# Substitutions in a minibinder against a bacterial ester cyclase

Target, a bacterial ester cyclase: MQDLLELNKAVVRRFNYEVLQDGNLDSFAEIMHPEFINRTAPPTADNGAQGMINTVKNVLHQAFPGLKVDILEQIAEGDLVSSRKTITGKHTGNLLGIPPTGLDIKIDVMDMVRLKDGQYLEHWGLNTIPLIIAQLKDAAERMAAEK

Starting binder: MKTLLQILLEITDEFEKSALRDTKAAFFPDGNETNPRGREYKRLNLAQVKNFRDAFKKLQREQQ

This is the structural model for those sequences.
């Protein structure tokens, strides 16, 4: 039981460092269970593994190249691991149509993962990405108006 | 002594407070909640936090 909790925490750390931060697709393929479901995916997005990696690659890494993940707290019980973390970076790429502002960003994240056989089976999350998008959109519009 | 799920609920409460504070600073600096982007983010954040809490409570019942 205690060994499982530590192994599951290590898998979640590996996802955050190797996949979310570094964009390693081989690590992603190893970590994701074939039946993975993101229970808090937006209704318009794929709720499987493809939707998760699309967010990492085509939203986060596109907009914030070289982003850094810091895990602040991690808690495990049963087959669940929850993490509180930050994603920091600089808005130097396109973010969903928003041109780069050069501004530093910090995204706060709290999530919970159910693991099975050392793989991600279910995910619930909350984060401040919508707030960051709104702030960056306002900033980009102000910069365009000042020209 | 707090259970792990109680700790998770407390951390979720701190996340909600921090996100609300950042929303107010970004969009409602005079305290008037008139900015439509701020109102939309506040609505989305509150819904997101509620869904996350409900998931915790459901999982807590499964662990008992």

All structures and binding effects described here are computed; none has been measured.

## Q48L

How does Q48L alter target recognition relative to the reference (the best design so far, initially the starting binder)?

Prediction: Recognition worsens. In binder helix 2, Q48 rests against target L126 and hydrogen-bonds to the backbone of target N127. Leucine cannot make that bond, a likely reason for the decline, although the mutant has no reliable modelled position.

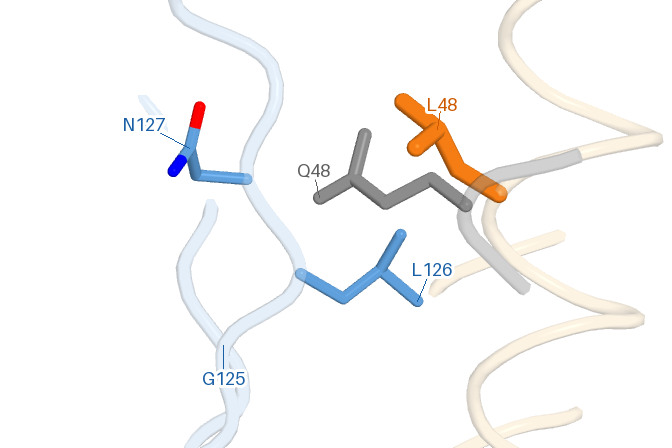
Q48L near target G125, L126 and N127, with the old side chain gray, the new one orange and target residues blue. In every panel, a dashed line is a polar contact in that particular model; the text counts only contacts that most of the models share.

## L4W

Does L4W improve binding over the reference?

Prediction: No, binding is on a par. Tryptophan in helix 1 keeps leucine's contacts with target I75 and E77 and also reaches L80 and M112. There appears to be room for the ring, but no net benefit.

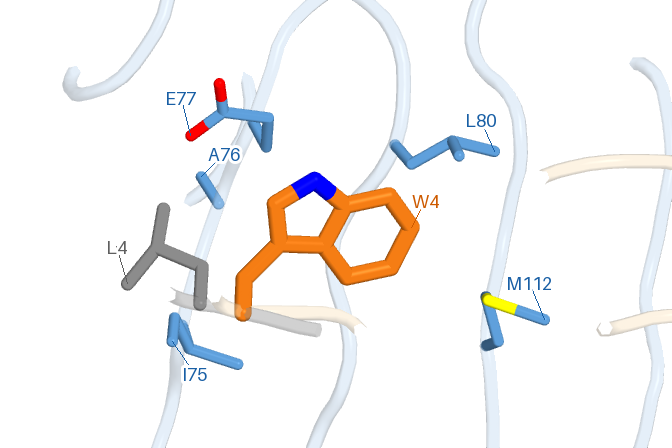
L4W beside target I75, E77, L80 and M112.

## A19P+L59K

Is the A19P+L59K mutant worse at binding than the reference?

Prediction: Yes, far worse. Binder A19 only grazes target T128, whereas binder L59 lies against target L80, M112 and W124. The mutant cannot be placed with confidence. Proline may disrupt helix 1, and lysine brings charge to a hydrophobic patch; either or both could be responsible.

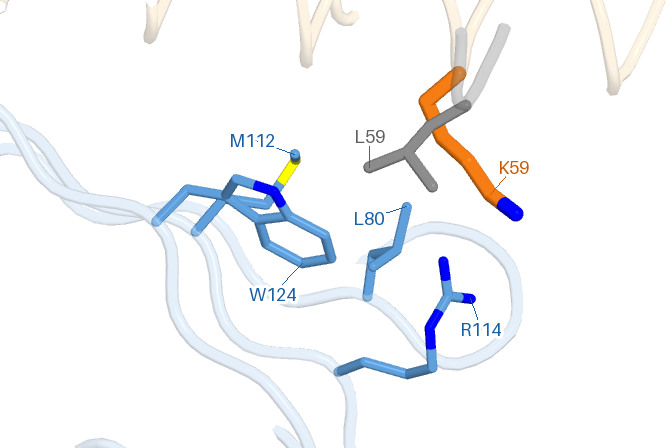
L59K near target L80, M112, R114 and W124.

## F27Y

How would F27Y change the interaction with the target?

Prediction: It likely wouldn't change its strength. The ring trades packing against target A134 and Q135 for a hydrogen bond to D138, while binder I7 loses target I75. Gains and losses may cancel.

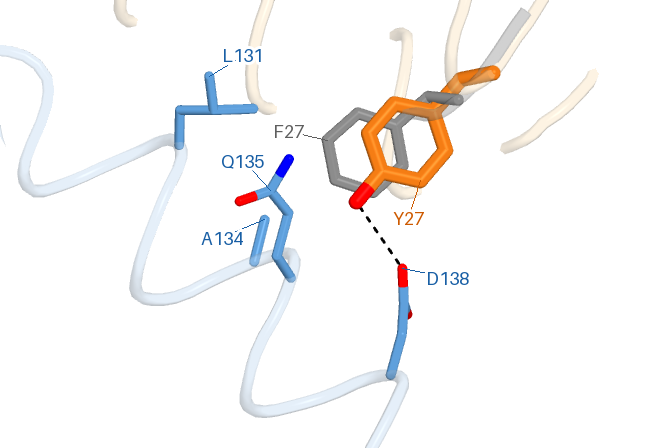
F27Y beside target A134, Q135 and D138.

## I7L+L8V

What does I7L+L8V do to recognition of the target?

Prediction: Recognition improves, and this mutant becomes the reference. In helix 1, position 7 keeps target I75 and adds E73, while position 8 moves from target S82 to M110. Binder T12 gains target L126, though binder E62 loses its salt bridge to target R114. The hydrophobic face may fit better, but neither substitution can be credited alone.

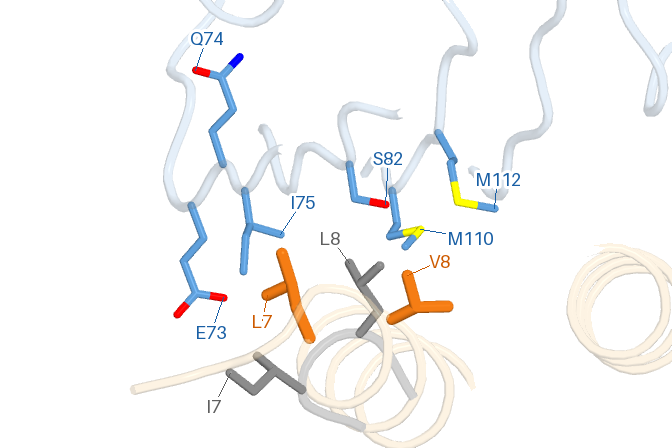
I7L+L8V among target E73, I75, S82 and M110.

## F15V

Compared with the reference, does F15V bind better?

Prediction: No, binding declines. From helix 1, F15 spans target L126, N127 and T128, but valine reaches only L126. It is probably too short to cover the surface beneath the aromatic ring.

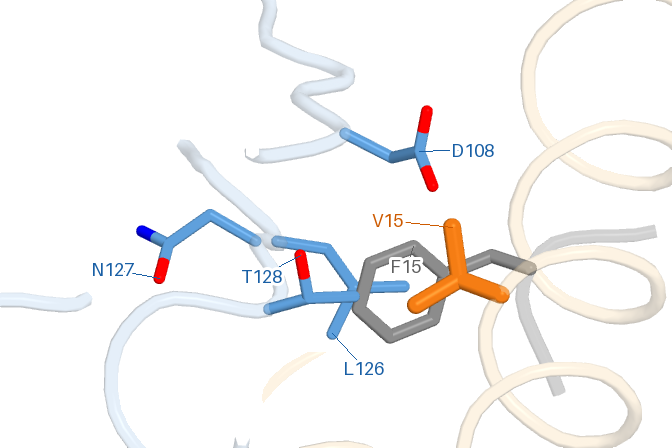
F15V near target L126, N127 and T128.

## Y41A

Does Y41A bind less well than the reference?

Prediction: No, it binds better and is carried forward. Y41 in helix 2 leans on target P130 and A134, which alanine merely brushes. Elsewhere, binder L44, F15 and F52 gain target P130, V109 and D111, respectively. Removing the bulky ring may let the helices settle more favorably.

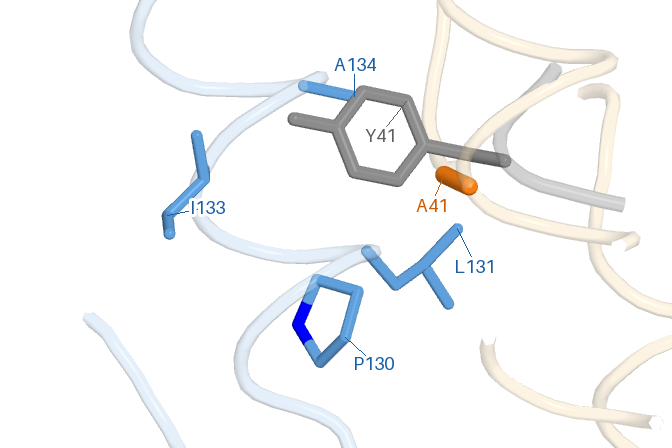
Y41A beside target P130, L131 and A134.

## V8K

What effect would V8K have on the interaction?

Prediction: Its strength would stay similar, so V8 remains. Lysine keeps valine's contact with target M110 and hydrogen-bonds to target S82 and the S83 backbone. These bonds may only repay the cost of taking a charged group out of water.

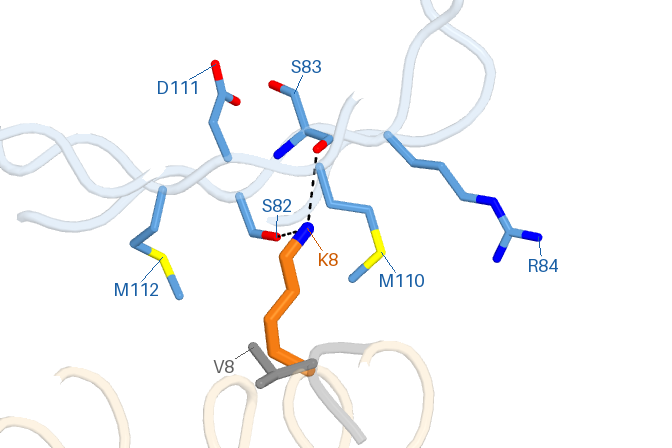
V8K near target S82, S83 and M110.

## F28D

How does F28D affect target recognition?

Prediction: Recognition worsens. F28, in a binder loop, rests on target D138 and R142, while aspartate finds no lasting partner. Lost ring packing is a plausible cause, perhaps compounded by repulsion from target D138.

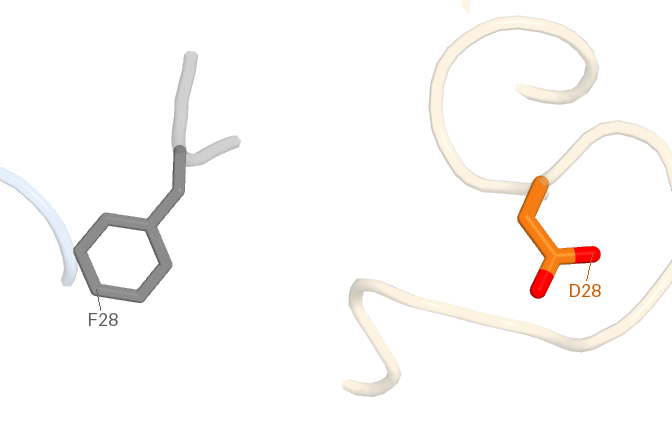
F28D with the old binder overlaid on the new pose and no target residue near enough to draw.

## K2W

Is binding improved by K2W?

Prediction: No, it matches the reference. Binder K2 forms a salt bridge with target E73 and touches I75; tryptophan holds neither. Binder L4 picks up target I75 and A76, which may compensate.

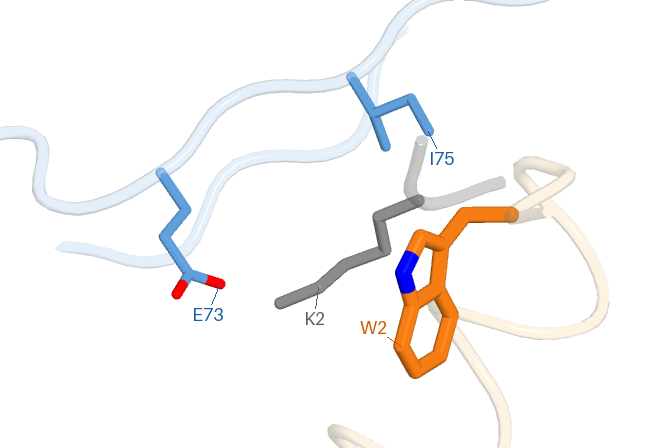
K2W near target E73 and I75.

## R37L

Is R37L a poorer binder than the reference?

Prediction: No, it is better and becomes the reference. R37 in helix 2 makes salt bridges with target D138 and E141, but also sits near the positive K137. Leucine packs against target K137 and D138, and binder L4 gains target I75, A76 and M112. Relief of repulsion and better packing seem to outweigh the lost bridges.

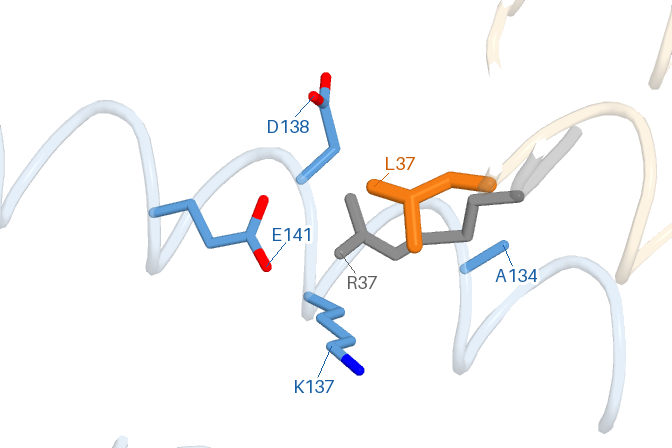
R37L beside target K137, D138 and E141.

## L4R+F15S

How would the interaction respond to L4R+F15S?

Prediction: It would weaken greatly. Arginine keeps target I75 and E77 and hydrogen-bonds to the A76 backbone, but gives up leucine's contacts with target L80, S82 and M112. Serine scarcely reaches target L126 and loses N127 and T128. Helix 1 thus sheds hydrophobic packing at two sites, whose costs cannot be separated here.

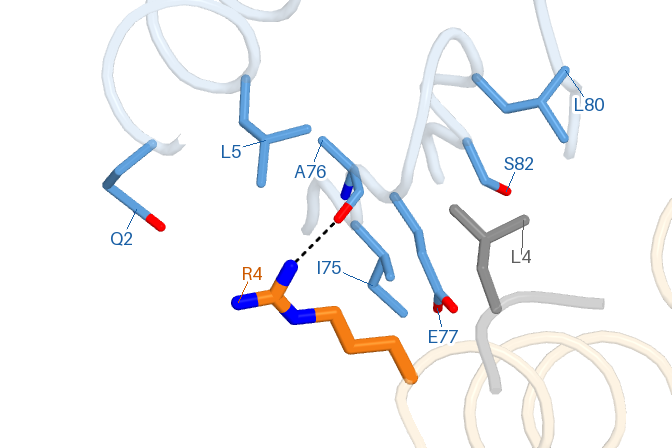
L4R among target I75, A76, E77 and L80.

## F27Y

With I7L+L8V+Y41A+R37L in place, how does F27Y alter recognition?

Prediction: Recognition worsens sharply. Phenylalanine contacts target A134, Q135 and D138, whereas tyrosine only skims Q135. The binder shifts, and its L4 loses target A76 and M112. Since this substitution is neutral in the starting binder, room for the hydroxyl apparently depends on the rest of the interface.

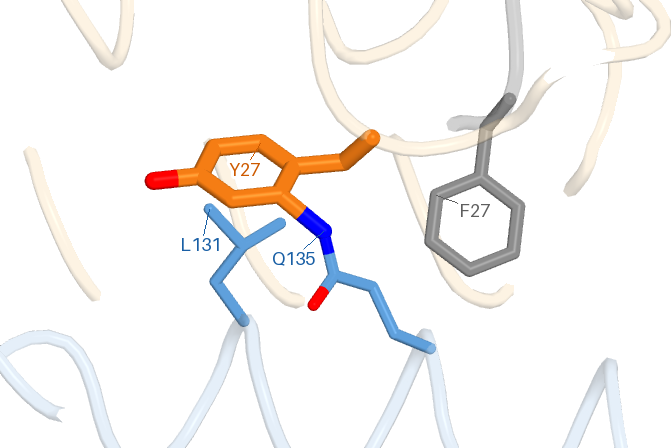
F27Y near target L131 and Q135, with the old binder overlaid on the new pose.

## I11M

Does I11M bind better than the reference?

Prediction: Yes, binding improves, and M11 is kept. This helix 1 position retains target M110 and adds R84, while binder F27 gains target L131. Longer and more flexible than isoleucine, methionine may follow the target surface more closely.

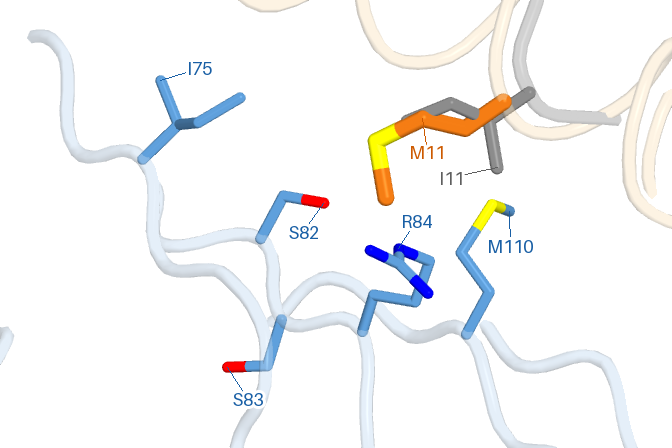
I11M beside target R84 and M110.

## V8W

Is the V8W mutant worse at binding the target?

Prediction: Yes, it is worse. Valine now sits lightly against target S82, M110 and M112. Tryptophan presses on M112, but binder L4 loses target A76. As flexible lysine is tolerated here, rigid bulk may be the problem.

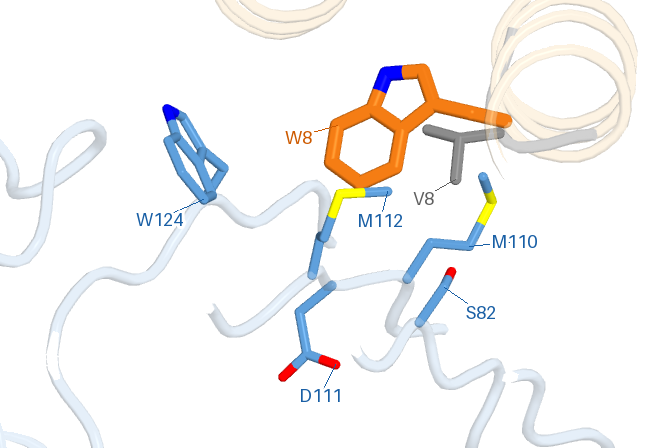
V8W near target S82, M110 and M112.

## L37V

How would L37V change the interaction?

Prediction: It would weaken it. Valine contacts target A134 in place of K137 and D138, and binder F27 loses target L131. Valine's shorter reach and lower preference for helices could both contribute.

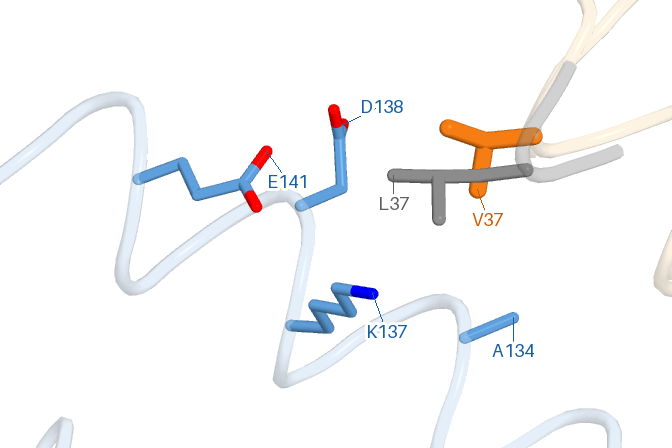
L37V beside target A134, K137 and D138.

## F56T

What happens to recognition with F56T?

Prediction: Recognition improves, making this the reference. F56 in helix 2 lies against target M112, which threonine hardly reaches. Binder V8 and F52 now pack there instead, and binder F15 gains target M110. The smaller residue may allow these others to fit more closely.

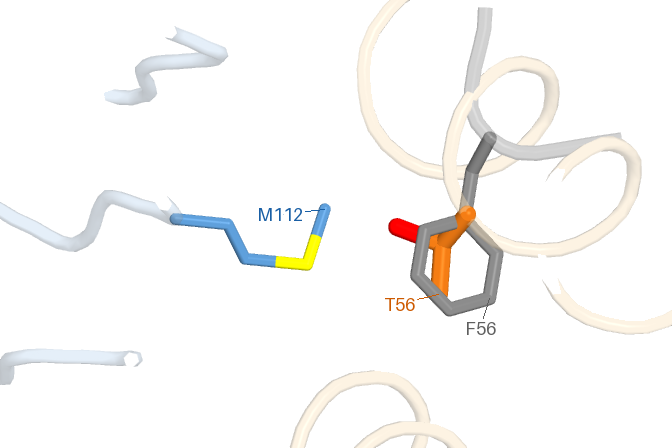
F56T next to target M112.

## L37M+A41T

Does L37M+A41T improve on the reference's binding?

Prediction: No, binding is comparable, and neither substitution is kept. Methionine retains target K137 and D138 and adds A134, while threonine firms up alanine's faint contact with target L131. The contacts do not explain the lack of gain.

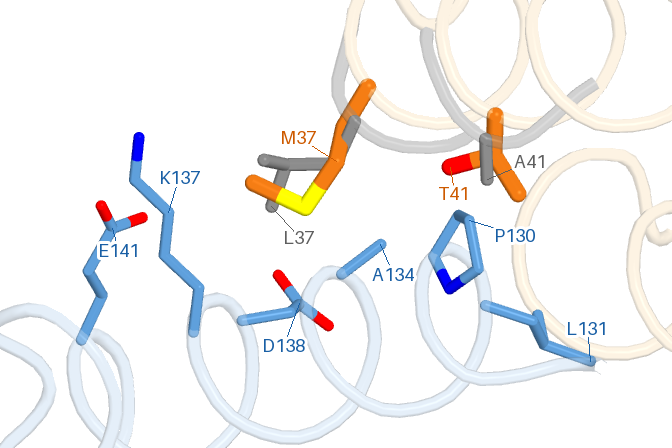
L37M+A41T near target L131, A134, K137 and D138.

## T3N

Does T3N leave binding worse than in the reference?

Prediction: No, it is equivalent, and T3 stays. Both threonine and asparagine only graze target E77, suggesting that this position in the binder's N-terminal loop contributes little.

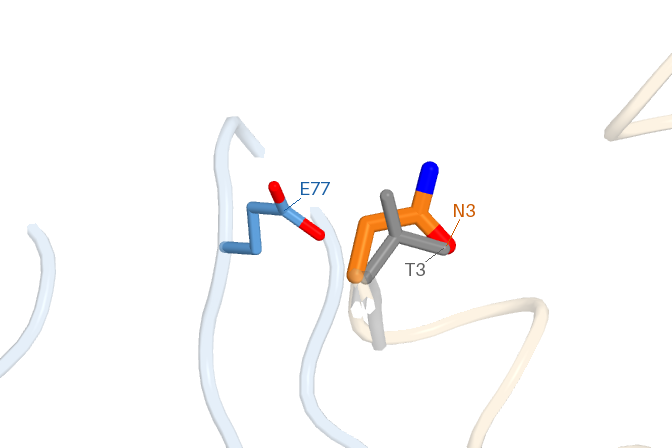
T3N near target E77.

## I7L+L8V+I11M+R37L+Y41A+F56T

The best design overall carries these substitutions and is predicted to bind far better than the starting binder, with a confidently modelled interface.

Final binder: MKTLLQLVLEMTDEFEKSALRDTKAAFFPDGNETNPLGREAKRLNLAQVKNFRDATKKLQREQQ

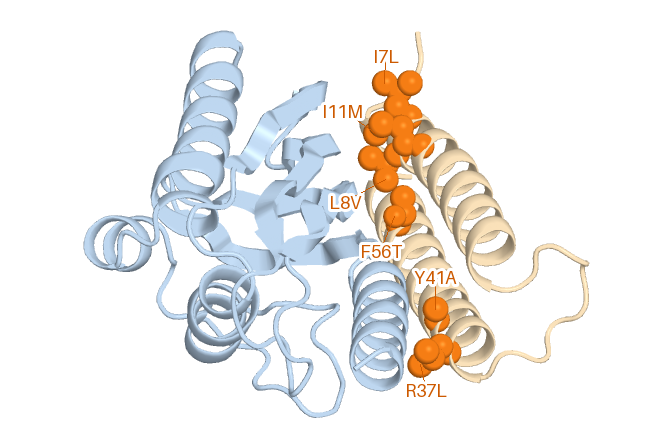
The final complex, with the target pale blue, the binder pale orange and side chains that differ from the start as orange spheres.

The predictions favor a largely hydrophobic face against the target's strands. On binder helix 1, that means nonpolar L4 and L7 around target I75, compact V8 at M112, flexible M11 at M110, and aromatic F15 across L126 to T128. On helix 2, binder F52 and L59 cover target M112 and W124, while the amide of binder Q48 bonds to the target N127 backbone.

Against the target's helical stretch around A134 to D138, they favor phenylalanine at binder positions 27 and 28, and an uncharged side chain with leucine's reach at 37. Small residues do better than the original aromatics at binder positions 41 and 56.

They argue against shrinking binder F15 or L37, replacing Q48 with leucine, or introducing tryptophan at 8, aspartate at 28 or, in the improved interface, tyrosine at 27. Charges at 4 and 59 and proline at 19 are also suspect, though each appears only alongside another substitution.